The binder covers a patch of its target, a bacterial relaxase/mobilization nuclease domain protein, where a loop runs into a helix beside a positively charged strand.

Target sequence: MAITKIHPIKSTLNLAIDYITKSEKTDEKILVSSFKCHPATAHIQFLKTREDNDTKGTVLARHLIQSFLPGEVDAIKAHEIGMKLCKKILKEDYEFVLATHIDRGHIHNHIIFNNVNYKTGKCYQSNKKITIKLGIKVMNYVKKISFQSLINIMKLTKENIKLRVNLGTNMTKIRKEILGSLNYDLI

The starting design is a 63-residue minibinder that lays two helices against this surface: SLEEVLNDTKQIIRASDYLYRLLKKRGRSPGGLREARSIAKQLRLVAEDLVEEIEEYIEEVNQ

A model of the two together, with the target as the first chain:
């Protein structure tokens, strides 16, 4: 089962975003998405939003980590799950960056989002009970997709195992290219 | 899409303004210059994406 953690970021926001978006961790940045910012300059946009709203307090952003069990999902599906989680928790009210880490077979989603709602100027109110409930709903989606994907793979394997292996690799590459072109503006 | 183009253009404006202010305040210090160089490299990445996004949008409009 995926584990969801959230913690505040009080300093070095640019370094935190740079770390989660490193090319070697995110398949050459294909597994990076953002909302109302660009991953490369997101920390500047977050600071601008705080300035525009005269935001007080020391929390600059929040870091949400969603860890998957080995083999639970592939990288593209994990990234989709991360985007769905952002929509459920943040409701298009907060600028964010999502990065999916693929190293060592343990897939993790890292989400860094502004602590300030860019529409209202109010700070994010963390609620662990709501975060846990949304994590469970997202995990039910993962289970549903993984089961359907396994059934489809088993059917294809019986008919065209060589083609399916090559197609699976090519489809992952094609999905990475599509996700890369869409990842900057999830609205 | 046009939305992608507009968003990345906006990010260039934001980051360029930040870079200008940084250079005015700290442009004579080694730390300020290192940060300015980093931001300039980040701007290059956004601009490269913007070029590709505009090319894709042109194709969409012409089809």
């Amino acid at each position: 089962m995926a584990i969801t953690k959230i913690h505040p970021i009080k300093s070095t926001l640019n370094l935190a975003i740079d770390y989660i978006t490193k090319s070697e961790k995110t398949d050459e940045k294909i597994l990076v998405s953002s909302f109302k910012c660009h991953p490369a300059t997101a920390h500047i946009q977050f600071l601008k939003t705080r300035e525009d709203n005269d935001t007080k307090g020391t929390v600059l952003a929040r870091h949400l980590i969603q860890s998957f069990l080995p083999g639970e999902v592939d990288a593209i599906k994990a990234h989709e799950i991360g985007m769905k989680l952002c929509k459920k928790i943040l409701k298009e009210d907060y600028e964010f960056v999502l990065a999916t880490h693929i190293d060592r077979g343990h897939i993790h989603n890292h989400i860094i989002f502004n602590n300030v709602n860019y529409k209202t100027g109010k700070c994010y109110q963390s609620n662990k009970k709501i975060t846990i409930k949304l994590g469970i709903k997202v995990m039910n989606y993962v289970k549903k997709i993984s089961f359907q994907s396994l059934i489809n793979i088993m059917k294809l394997t019986k008919e065209n195992i060589k083609l399916r292996v090559n197609l699976g690799t090519n489809m992952t590459k094609i999905r990475k290219e599509i996700l890369g072109s869409l990842n900057y503006d999830l609205i | 899409s046009l939305e992608e183009v507009l968003n990345d253009t906006k990010q260039i404006i934001r980051a360029s303004d930040y870079l200008y202010r940084l250079l005015k305040k700290r442009g004579r210090s080694p730390g300020g210059l290192r940060e300015a160089r980093s931001i300039a490299k980040q701007l290059r990445l956004v601009a490269e994406d913007l070029v590709e996004e505009i090319e894709e949008y042109i194709e969409e409009v012409n089809q």

All structures and binding outcomes here are predictions, with no measurements behind them. Each step modifies the running best, and its substitutions carry forward only if the variant ranks higher.

## Step 1: Position 45

What does L to E at position 45 do to binding? It enhances predicted binding, and this variant becomes the running best. On the binder's second helix, glutamate keeps leucine's contact with target A40 and adds a salt bridge to target K29, a plausible source of the gain.

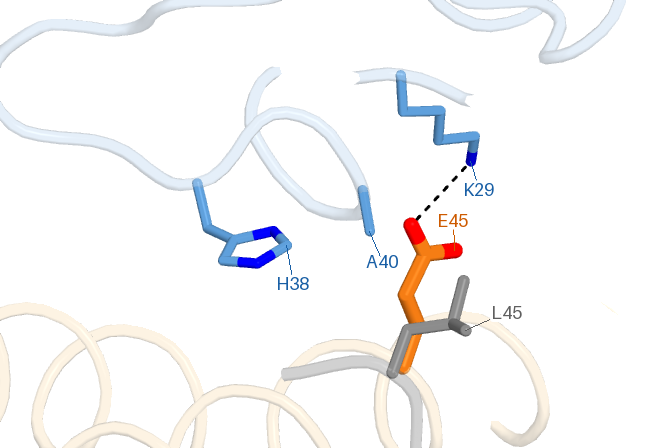
L to E at position 45, with the old side chain gray, the new one orange and target K29, H38 and A40 blue. These views use one predicted model apiece and draw its polar contacts as dashes; the text goes by what most predictions agree on, which may be fewer bonds.

## Step 2: Positions 15 and 46

Do A to I at position 15 and V to E at position 46 reduce binding? Yes, predicted binding falls sharply, leaving no reliable pose. Binder A15, on the first helix, rests against target T41, and binder V46 against target H38. Added bulk or a partly buried charge could spoil that fit.

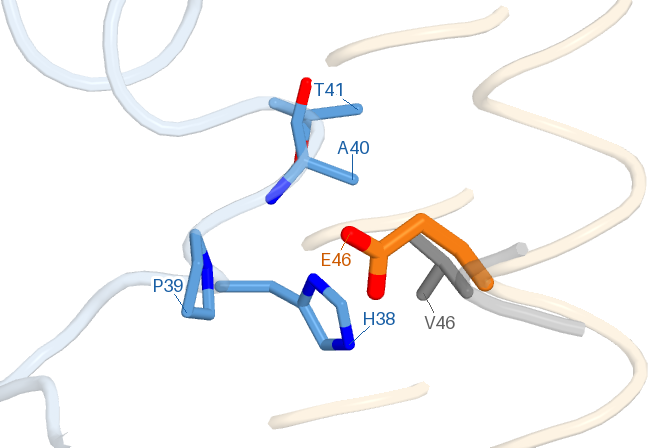
V to E at position 46, overlaid on the earlier pose, near target H38, A40 and T41.

## Step 3: Positions 11 and 39

Do Q to L at position 11 and I to A at position 39 improve affinity? No, predicted affinity drops steeply, and the binder's placement becomes uncertain. Leucine cannot make glutamine's hydrogen bond to target Q45, and alanine has less reach than isoleucine toward target I44. Either loss could matter.

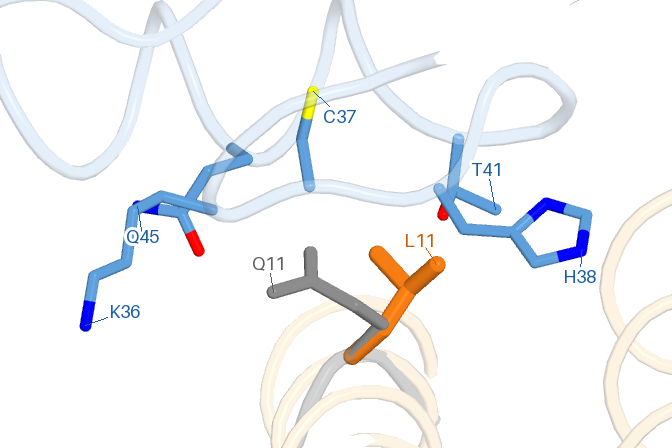
Q to L at position 11, overlaid on the earlier pose, near target C37, H38 and Q45.

## Step 4: Positions 15 and 49

Would A to L at position 15 and D to N at position 49 tighten or loosen the grip? Loosen it greatly, in a prediction that yields no dependable pose. Leucine may crowd target T41 where alanine fits, while losing aspartate's charge may weaken the hydrogen bond to target H38.

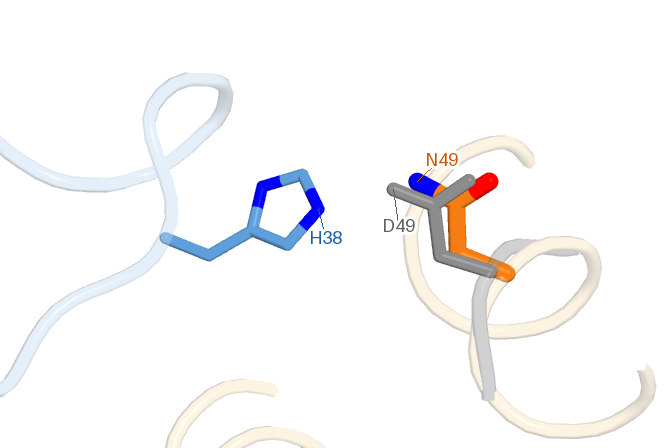
D to N at position 49, overlaid on the earlier pose, near target H38.

## Step 5: Position 18

Would a variant with Y to R at position 18 beat the running best? Probably not; it is predicted to fall far short, without a clear binding arrangement. Tyrosine's ring lies against target I44, a nonpolar contact that flexible, charged arginine presumably cannot replace.

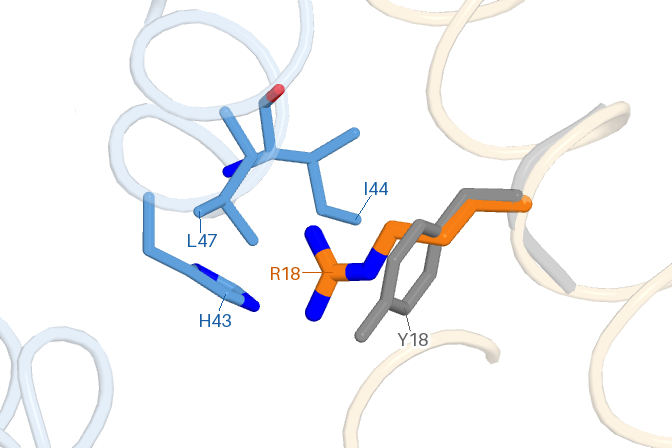
Y to R at position 18, overlaid on the earlier pose, near target H43, I44 and L47.

## Step 6: Position 46

Which way does V to R at position 46 shift affinity? Far downward, by prediction, and no trustworthy pose remains. Compact valine fits against target H38, where a long, charged side chain is probably hard to accommodate.

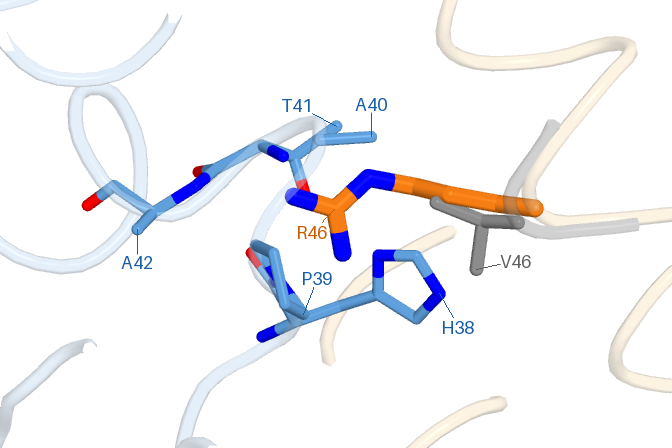
V to R at position 46, overlaid on the earlier pose, near target H38, A40 and T41.

## Step 7: Position 42

What follows from Q to W at position 42? Predicted binding is greatly reduced, and the binder cannot be placed reliably. Glutamine sits against target A40, and tryptophan's rings may be too large for the space beside this loop.

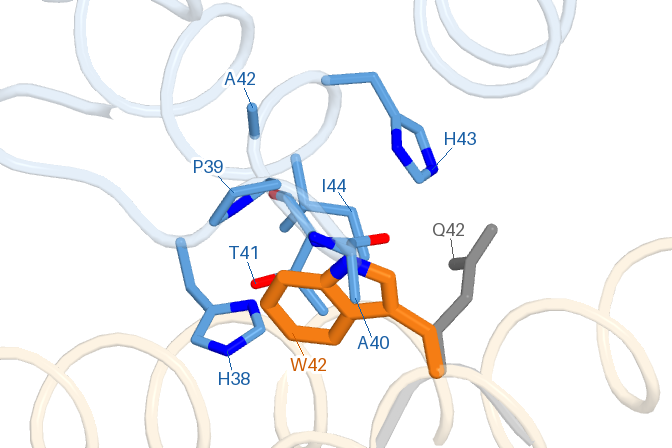
Q to W at position 42, overlaid on the earlier pose, near target A40, T41 and H43.

## Step 8: Position 14

Does R to L at position 14 reduce binding? No, predicted binding increases, making this the running best. Arginine hydrogen-bonds to target Q45 but lies against the likewise positive target K48. Leucine keeps the K48 contact without the charge, which seems to outweigh losing both that bond and binder Q11's packing against Q45.

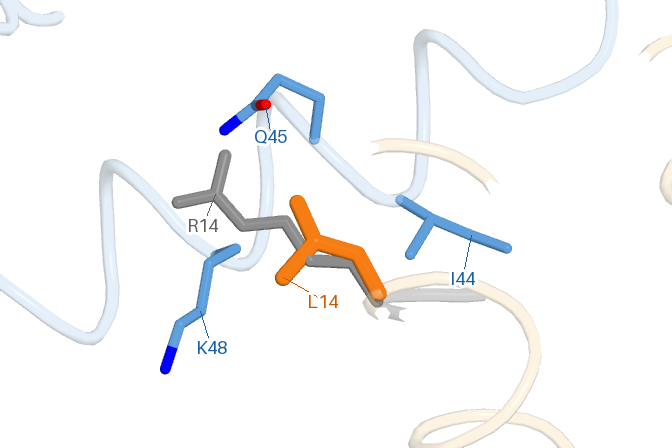
R to L at position 14, with target I44, Q45 and K48.

## Step 9: Positions 11 and 42

Does affinity improve with Q to N at position 11 and Q to A at position 42? No, predicted affinity is about steady, so neither is kept. The shorter side chains still touch target H38 and A40, respectively, but hydrogen bonds to target Q45, N14 and C37 disappear from the interface. New packing of binder L14 and I39 against target I44 may compensate.

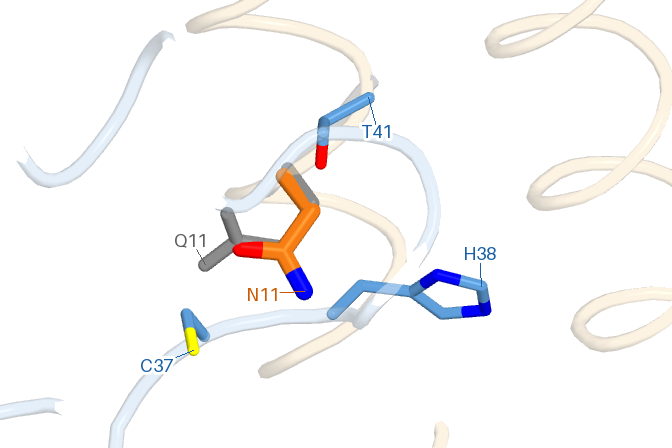
Q to N at position 11, with the old binder overlaid on the new pose, near target C37, H38 and T41.

## Step 10: Positions 43 and 45

Would L to I at position 43 and E to K at position 45 tighten or loosen the grip? Tighten it, the prediction says, and both join the running best. Isoleucine grazes target T41, where leucine has no steady contact. Lysine stays against target A40 but gives up the bridge to target K29. Elsewhere, binder E4 and D8 gain salt bridges to target K162 and R164, which may explain the improvement, though neither substitution can be credited alone.

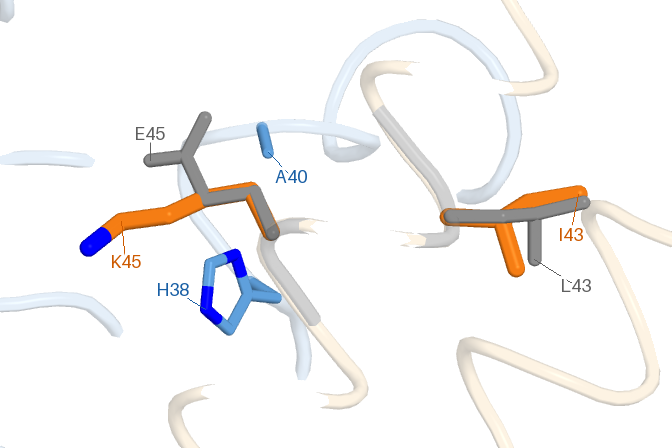
L to I at position 43 and E to K at position 45, with the old binder overlaid on the new pose, near target H38 and A40.

## Step 11: Positions 11 and 53

If built, would a variant with Q to Y at position 11 and E to W at position 53 bind better? Probably not; it is predicted to be far weaker, with its pose in doubt. Tyrosine may not fit glutamine's place against target C37, H38 and Q45, and tryptophan cannot form glutamate's salt bridges to target K162 and R164.

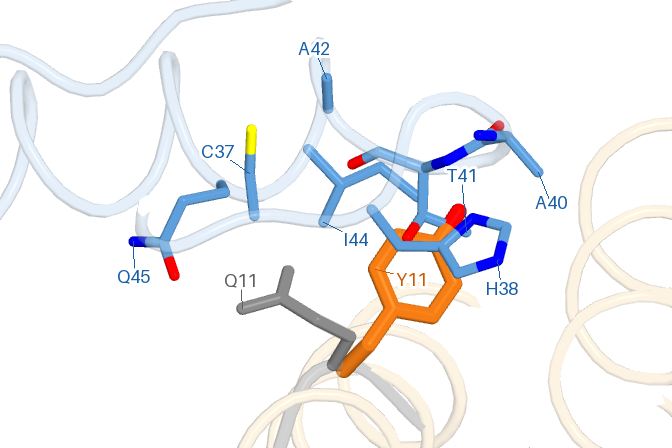
Q to Y at position 11, overlaid on the earlier pose, near target C37, H38 and Q45.

## Step 12: Position 42

In which direction does Q to G at position 42 move affinity? Neither; expected affinity is about unchanged, so glutamine stays. Glycine only brushes target A40 and T41 and loses the hydrogen bond to target N14, suggesting that bond is dispensable. Binder I39 gains packing against target I44, while binder E4 loses its bridge to target K162.

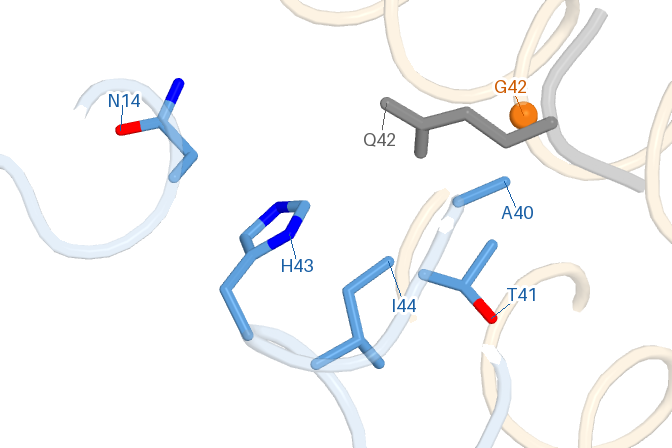
Q to G at position 42, with target N14, A40 and T41.

## Step 13: Positions 15 and 42

How do A to V at position 15 and Q to S at position 42 affect binding? They reduce predicted binding. Valine adds target I44 to alanine's contact with target T41, and serine hydrogen-bonds to the target's A40 backbone instead of its N14. Despite further gains nearby, binder E4 and D8 lose their salt bridges, perhaps because valine changes how the first helix sits.

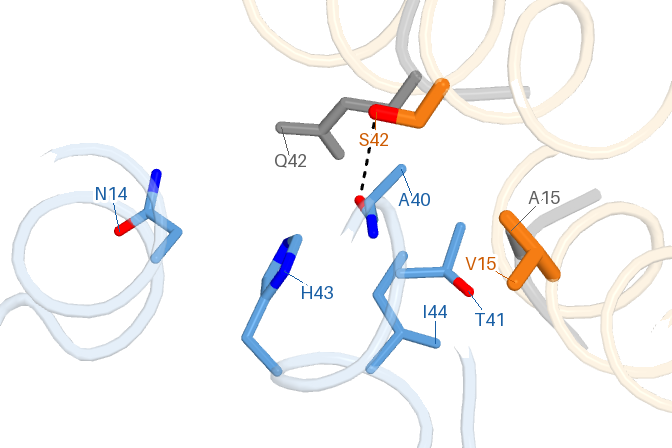
A to V at position 15 and Q to S at position 42, with target N14, A40, T41 and I44.

## Step 14: Positions 3 and 7

Do E to R at position 3 and N to V at position 7 weaken binding? Yes, modelled binding is much weaker, and the pose shifts. Position 3 leaves the edge of target E159 and N160 for target N53 and K119. Valine keeps contact with target K36 and reaches target Y118, but lacks asparagine's hydrogen bond to the target's C37 backbone. Binder E4 and D8 also lose their bridges, and the new contacts apparently cannot compensate.

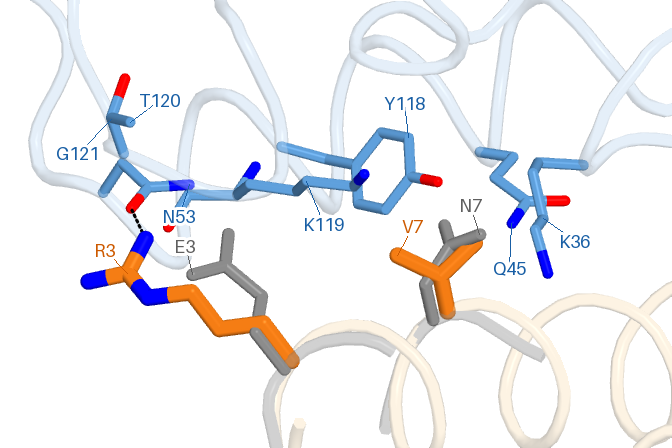
E to R at position 3 and N to V at position 7, with the old binder overlaid on the new pose, near target K36, N53, Y118 and K119.

## Step 15: Position 21

Does R to M at position 21 improve affinity? No, computed affinity drops. Arginine only skims target E51, and methionine makes no lasting contact. Losing the attraction between opposite charges may account for the decline.

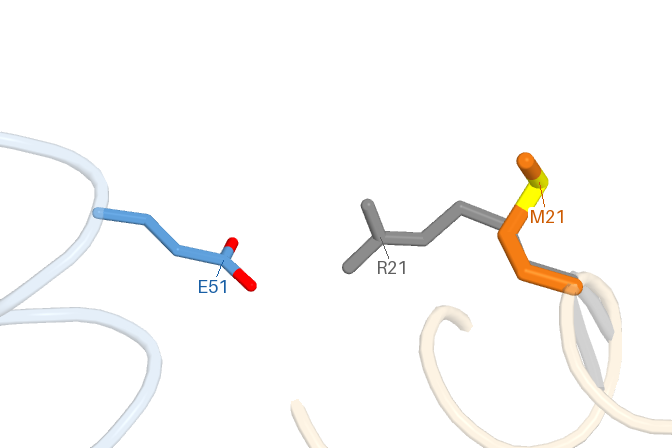
R to M at position 21, with target E51.

## Step 16: Position 10

Would K to T at position 10 tighten or loosen the grip? It is predicted to loosen it. Lysine's faint contact with target Q45 disappears, which explains little by itself. The cost may be indirect, since binder E4 loses its bridge to target K162, binder E53 its packing there, and binder Q42 its bond to target N14.

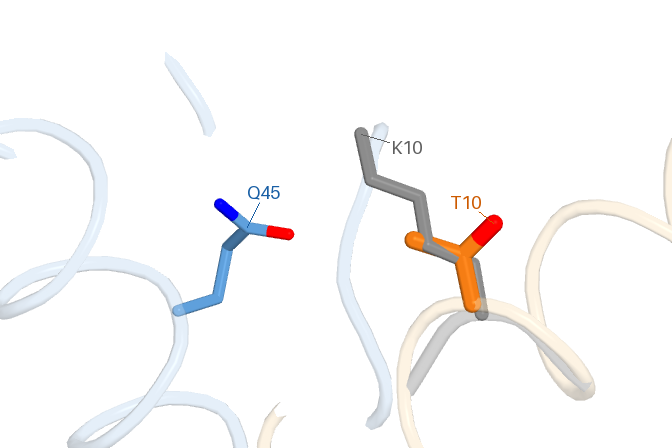
K to T at position 10, with target Q45.

## Step 17: Position 46

Would V to A at position 46 beat the running best? Probably not; its expected binding falls short. Alanine keeps valine's contact with target H38 but not T41, suggesting it underfills the site. Binder E4's bridge to target K162 and binder N7's bond to target C37 also go.

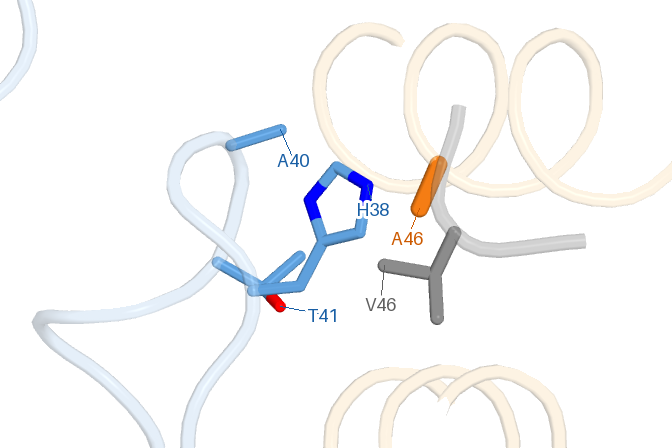
V to A at position 46, with target H38, A40 and T41.

## Step 18: Position 39

Which way does I to L at position 39 shift affinity? Downward, the prediction says. Leucine packs more fully against target I44 than isoleucine does, but binder E4 and D8 lose their bridges to target K162 and R164. The local gain seems to cost more elsewhere.

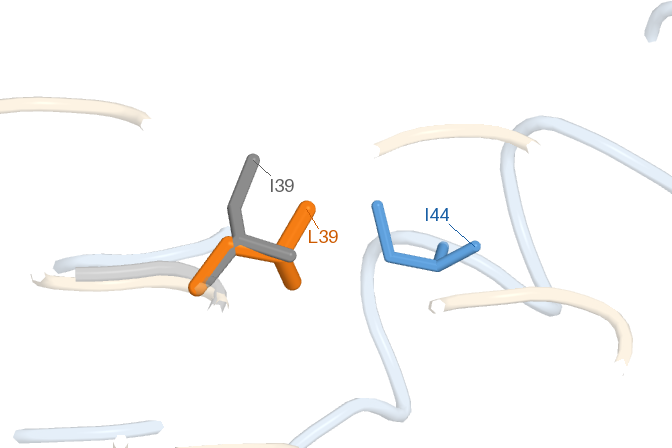
I to L at position 39, with target I44.

## What the predictions favor

The best design overall comes from step 10, with a confidently modelled interface and far better predicted binding than the start. It carries R to L at position 14, L to I at position 43 and L to K at position 45.

Final sequence: SLEEVLNDTKQIILASDYLYRLLKKRGRSPGGLREARSIAKQIRKVAEDLVEEIEEYIEEVNQ

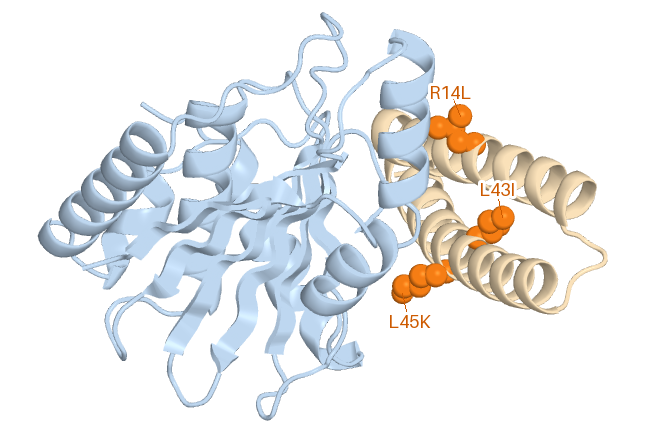
The final complex, with the target pale blue, the binder pale orange and side chains that differ from the start as orange spheres.

At the center, the predictions favor close-fitting, largely nonpolar side chains: binder A15 against target T41, binder V46 against target H38 and T41, binder Y18 on target I44, and uncharged binder L14 beside target K48. Binder N7, Q11 and D49 supply hydrogen bonds to target C37, Q45 and H38, respectively, although none is tested alone.

Around this center, acidic binder residues E4, D8, D49, E52 and E53 pair with the target's basic patch of K162, R164 and R175. The predictions also favor keeping binder K10, R21 and I39, light as their contacts are.

Binder position 42 tolerates a small residue, but not tryptophan. Other choices to avoid are arginine at positions 14, 18 and 46, and alanine at 46. Enlarging position 15 also looks unfavorable, though that evidence comes only from paired substitutions. Extra local packing appears to be a poor trade when it costs the salt bridges to the target's basic patch.